# Exploring a minibinder interface with Salmonella YiiZ

The target is the uncharacterized protein YiiZ from Salmonella typhimurium.

Target sequence: ETILRLAYAENSQPVKDALHFLGQQVEEKTGGDIKVQYFPDGQLGGERELVELTQVGVVDITKVSSGLMESFSPEYGVFSLPYLFATVEEYYRVMDNPQVMEPVYQSTAAQGFIGVGWYDSGARNFYMSKAPIKRIEDLRGKKIRVMQSETAIQTLKLLGASPIAMSQAEVYTSLQQGILDGAENNEFALTIARHGEVARYYTYDMHTRIPDILLMSTLTLEKLTPEQQRIVEAAIKASIEFEKAAWDKEIEKTRLAAVKDFNVEFYEIDKKPFQEAVQPIYDGLKNKPRLYGLYQRIQTAKN

Starting binder: MRIFNFDADGREDQERYEIMLLKRLIRRRERRFRAHPYDPKRQERDEMLLKLLKEEYRKLKRKAEKE

Computed backbone of the complex, before any changes:
Amino acid sequence: ETILRLAYAENSQPVKDALHFLGQQVEEKTGGDIKVQYFPDGQLGGERELVELTQVGVVDITKVSSGLMESFSPEYGVFSLPYLFATVEEYYRVMDNPQVMEPVYQSTAAQGFIGVGWYDSGARNFYMSKAPIKRIEDLRGKKIRVMQSETAIQTLKLLGASPIAMSQAEVYTSLQQGILDGAENNEFALTIARHGEVARYYTYDMHTRIPDILLMSTLTLEKLTPEQQRIVEAAIKASIEFEKAAWDKEIEKTRLAAVKDFNVEFYEIDKKPFQEAVQPIYDGLKNKPRLYGLYQRIQTAKN
Amino acid sequence: MRIFNFDADGREDQERYEIMLLKRLIRRRERRFRAHPYDPKRQERDEMLLKLLKEEYRKLKRKAEKE
């Protein structure tokens, strides 16, 4: 009997459901030879701590943002590039493509873990505490939380904002105290993280699509028989498809809850000025060979 | 199975790195634990983490010593 520890930080409902679906599939398809023990909602710490625990085999399976993964392997920074994907179909095609993703997933193996799959996390949008962003100039000088990602920092600077890198756990209090003028994330930040309580003006500029990455410890892979590895791989693939469907269903519920519980206001915006402002980040990609290489594979995989 | 196609070269260096990282994680958690946090849930989390980290450290140390 093998016990796998599956841990994750506070998260959206579709991702949590997919992780539990994954564990259920593994238990069922191994006939109980593998058992999954869950540590949900930050019981073992935030995402950076979870990567560290996975590196040393204490956690067998975890899920983290590709934005955080940039600090472990620069290639992951490509997914923080603004406006990289034109459509959801293009995004899914690229992320599901092993020719694109296998080298990225394997890039951390020497650090004790690899990527094994991904989950859709929608598009990231700005939300502000005092007034909505209705035009790109409204971002000028605004203190906006970003993940610890060089690419995200550069993107916000190009948009005219003043990015402040900090952990997700610090964002609510920083918005409440006025340290931040705003943040950026998908809609679940408004409800699950309760950011809608302290930053109720949400604008759909849709600047990035930053996938969640499923990670496994290399120590874990060494414990599994080839048949168990095949079962786990199949369960991961099934959980990815499960999550895509769950995402679509849960987004509308969370938008309604954000309005009802926090009086959140949602705004549409012309994206053209944003796309133009961030073009310089693409001009500099050749100076970052690992990032540029993945970017080229993505552009090829789009067609 | 492309997802699980990883190269195990340098296994001994990897084990030394993992042991070193475990020692740092244990020390970091012990410092946090000694700070006497006012949040009981955080203290319970740190106690559980220390137990898990120390168990894994002992397993990896025993494995490395037999090699």

All structures and binding outcomes here are computed predictions, not measurements.

## The N-terminal loop and the helix faces

What does F4P+L52F do, changing the binder's N-terminal loop and helix 2?

Result: The variant ranks worse than the start, which remains the running best. Binder F4 originally lies against a largely hydrophobic target patch including V116, M216, L221 and V232, while binder L52 touches target V58. The variant cannot be placed reliably, so its contacts are unknown and neither mutation can be blamed alone.

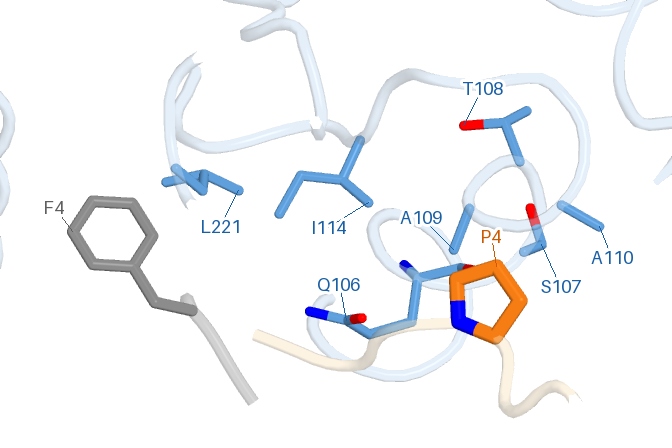
F4P, laid onto the earlier pose near target Q106, A109, I114 and L221, with the old side chain gray, the new one orange and target residues blue. Dashes in these pictures mark polar contacts in a single prediction; the discussion ignores those that don't recur across predictions.

How does Q14K+Y17H fare in helix 1?

Result: It ranks about level with the start and is not kept. Binder Q14 only grazes the target, whereas K14 hydrogen-bonds to target T218 and forms a salt bridge with E222. Histidine at 17 loses the tyrosine's hydrogen bond to target Q55, so gain and loss may cancel.

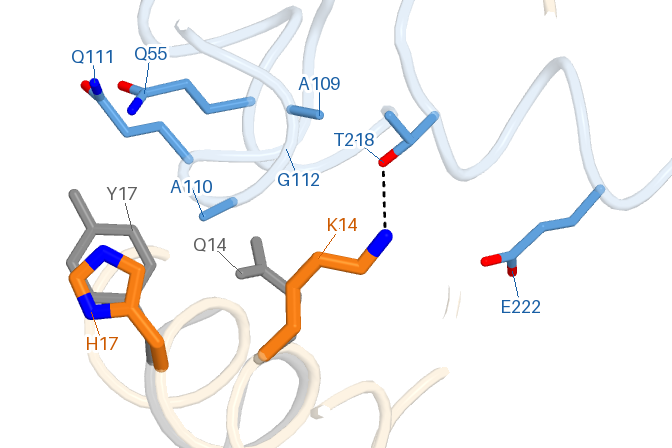
Q14K+Y17H beside target Q55, G112, T218 and E222.

What if F4K puts a charge in the loop?

Result: The mutation is predicted to be harmless, and the start stays the running best. Lysine gives up the hydrophobic patch, but binder M1 moves onto target M216, L221 and V232, which may compensate.

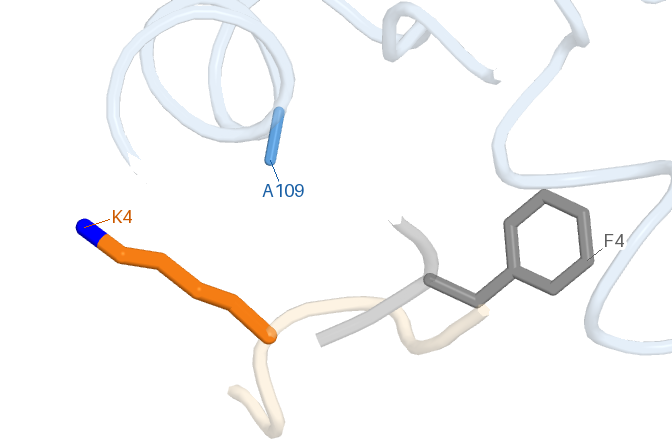
F4K near target A109, with the old binder laid onto the new pose.

## The two helices

What happens when E18Q removes a charge from helix 1?

Result: The modelled interface improves greatly, making this the running best. Both side chains rest against target L219, but glutamine adds hydrogen bonds to target T218 and the backbone of Q55. Its amide can donate hydrogen bonds, as a charged glutamate cannot, which probably explains the gain.

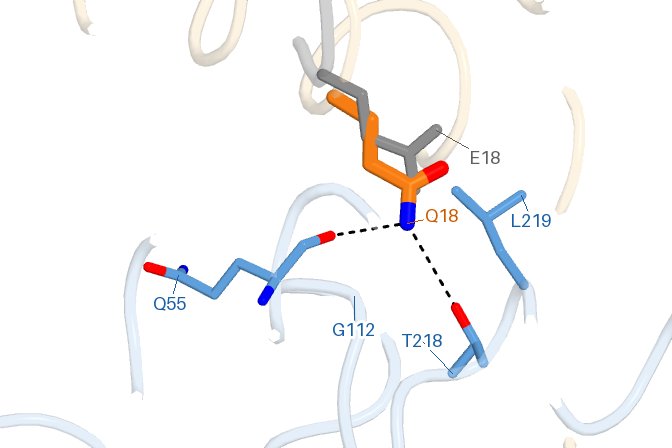
E18Q among target Q55, G112, T218 and L219.

What comes of L21H+E56Q, one mutation in each helix?

Result: By the model, the variant is about as likely to bind as the running best, and it is set aside. Binder H21 retains leucine's contacts with target Q55 and V56 and adds a hydrogen bond to Q55. Binder Q56, replacing a loosely engaged glutamate, bonds to the target's V56 backbone and touches G57 and V58. These extra contacts bring no evident benefit.

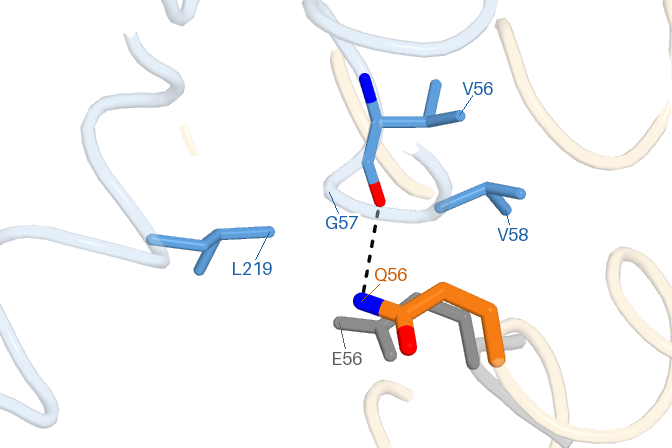
E56Q beside target V56, G57, V58 and L219.

How does R45N affect helix 2?

Result: It is predicted to destabilize the complex and is dropped. Arginine and asparagine both touch target L44, so the contacts do not explain the loss.

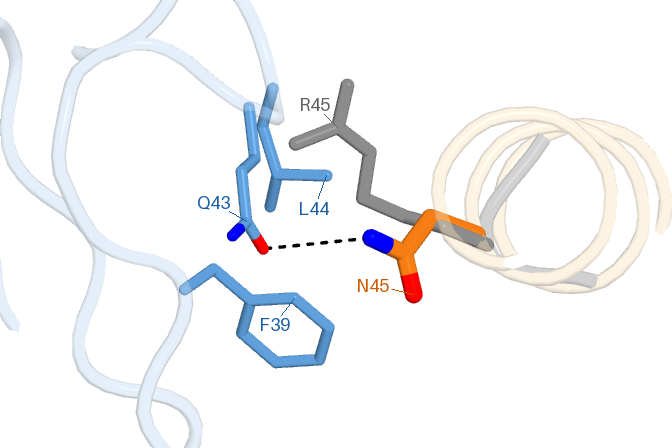
R45N near target F39, Q43 and L44, with the old binder laid onto the new pose.

## The chain's tip and the helical body

What does M1F+I3V do at the tip of the loop?

Result: The modelled interface holds steady, and the running best stands. Binder M1 touches target P98, whereas F1 settles into the patch around target V116, M216 and L221. However, V3 loses isoleucine's packing and its backbone hydrogen bond to target Q106, and binder F4 leaves target L221 and Q229. The loop seems to trade one set of contacts for another.

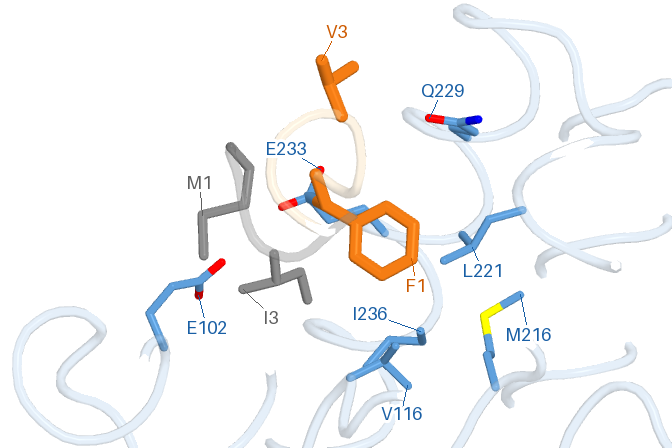
M1F+I3V with target V116, M216, L221, Q229 and E233.

How do the helices respond to L22I+E47R?

Result: The pair is predicted to be helpful, and both join E18Q in the running best. Binder position 22 touches target V56 before and after, while position 47 has no lasting target contact either way. Binder L53 regains contact with the target's own L53. Subtle repacking or the charge reversal could contribute, but neither mutation is tested alone.

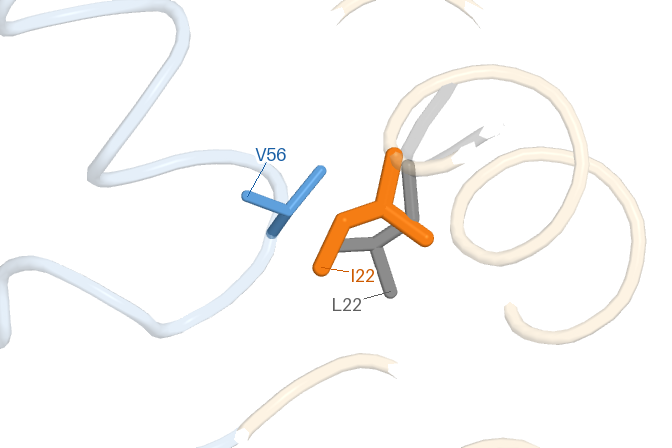
L22I next to target V56.

What about R2N in the loop?

Result: It ranks about the same as the running best and is not retained. Both side chains merely brush the target near E102 and E233, and a new contact between binder F6 and target Q106 makes no apparent difference.

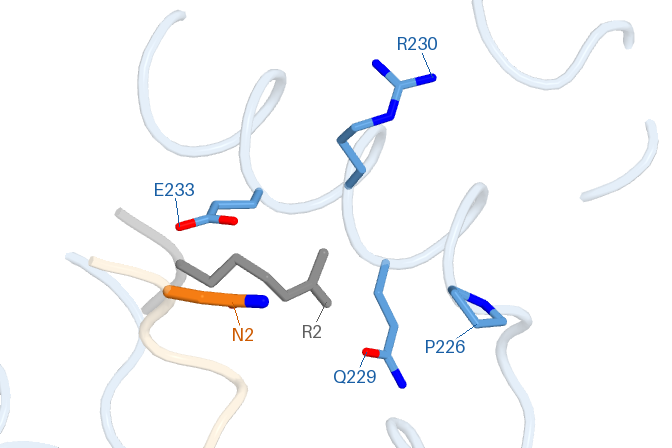
R2N near target P226, Q229, R230 and E233.

What if Q18H places a ring in helix 1?

Result: The variant is far less likely to bind, by the model, so Q18 stays. Histidine still meets target L219 but loses the hydrogen bond to the Q55 backbone. Binder Q14 and Y17 also lose their bonds to target T218 and Q55, respectively, suggesting that the rigid ring disturbs a whole polar network.

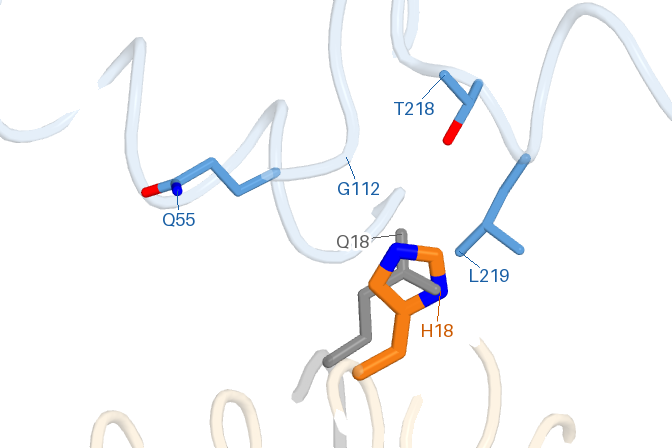
Q18H among target Q55, G112, T218 and L219.

How does R2K, which keeps the positive charge, compare?

Result: It is predicted to be harmless but is not carried forward. Arginine's contact is already marginal and lysine makes none that lasts, so little seems to be at stake.

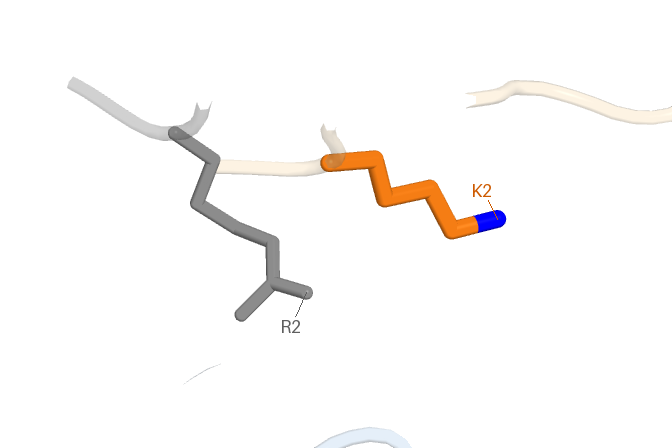
R2K, with the old binder laid onto the new pose and no target residue close enough to draw.

## Around target T218 and Q55

What follows from R2G+Q14R, in the loop and helix 1?

Result: The pair is predicted to stabilize the complex and enters the running best. Binder G2 makes a backbone hydrogen bond to target Q106 that R2 lacked. Binder R14 preserves glutamine's contacts with target G112 and T218, adding packing against A110 and a salt bridge to E222, while binder R11 loses its own bridge to E222. Glycine's flexibility and arginine's reach may both matter, but their effects are not separated.

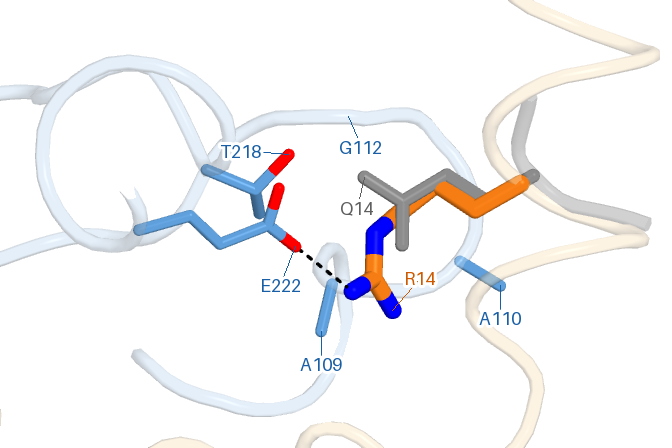
Q14R beside target A109, A110, G112, T218 and E222.

What does L21H+R45N do across the helices?

Result: The modelled interface deteriorates, leaving the running best unchanged. Binder H21 touches target Q55 and V56 as leucine does, this time without a hydrogen bond. Binder N45 rests on target Q43, which arginine only skims, while binder F6 loses target A109 and I114. R45N is the likelier cause, given its earlier result alone.

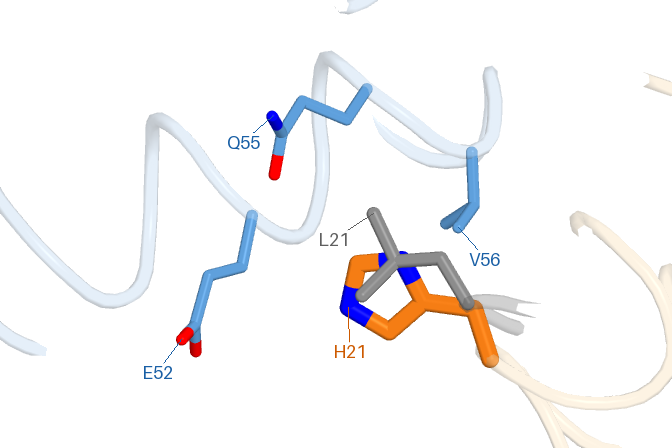
L21H with target E52, Q55 and V56.

How does F4A+Q18K fare in the loop and helix 1?

Result: It ranks far worse and is discarded. Alanine loses most of F4's contact with target Q229 and E233. Binder K18 still bonds to target T218 but not to the Q55 backbone, and binder R14 loses its bond to T218. The resemblance to Q18H points toward position 18, though F4A may contribute.

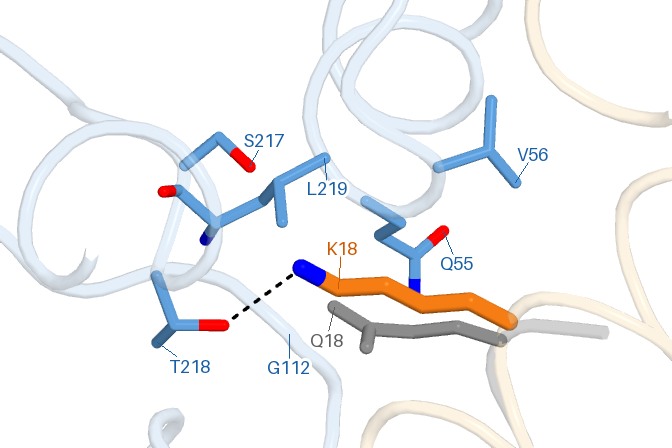
Q18K among target Q55, G112, T218 and L219.

What is the effect of F6L+R29S, also in the loop and helix 1?

Result: The pair is predicted to be harmless and is not adopted. Binder F6 covers target A109, I114 and T218, whereas L6 meets T218 and L221, perhaps an equivalent hydrophobic fit. Serine at 29 gives up only a glancing contact with target E49.

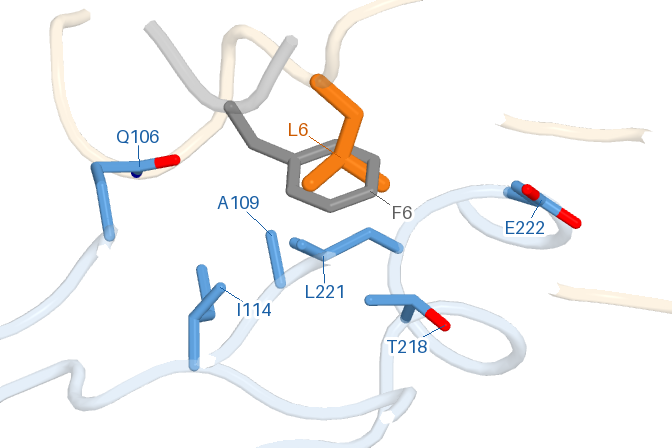
F6L near target A109, I114, T218 and L221.

## The whole interface

The best design overall carries R2G+Q14R+E18Q+L22I+E47R. It ranks far better than the start, and its interface is predicted with confidence.

Final binder: MGIFNFDADGREDRERYQIMLIKRLIRRRERRFRAHPYDPKRQERDRMLLKLLKEEYRKLKRKAEKE

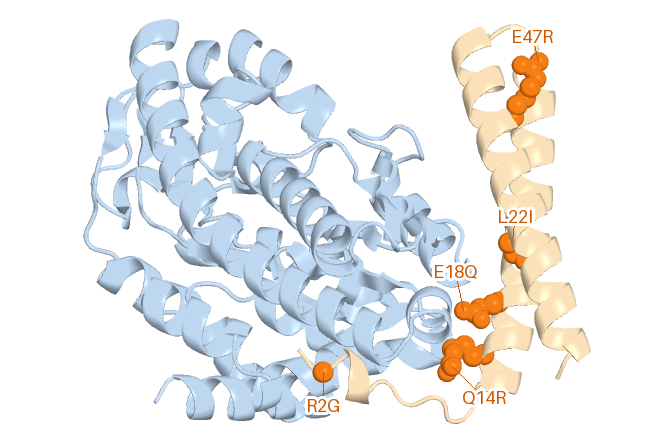
The final complex, with the target pale blue, the binder pale orange and side chains that differ from the start as orange spheres.

Above all, the predictions favor glutamine at binder position 18, a neutral amide linking the target's Q55 backbone and T218. Around it, binder Y17 hydrogen-bonds to target Q55, and the long, positive R14 reaches target T218 and E222, although its benefit is seen only together with G2.

In the favored design, aliphatic binder residues 21, 22 and 25 cover target V56, and leucines 49, 52 and 53 meet target L44, L53 and V58. Binder R28, R32, E55 and K63 form salt bridges with target E52, E49, R5 and E222, respectively, though these pairs go untested. The loop adds hydrophobic packing through I3, F4 and F6, but appears to tolerate several arrangements.

The predictions argue against glutamate, histidine and probably lysine at binder position 18, asparagine at 45, and the combination F4P+L52F. They favor preserving the polar network around Q18 over simply adding contacts elsewhere.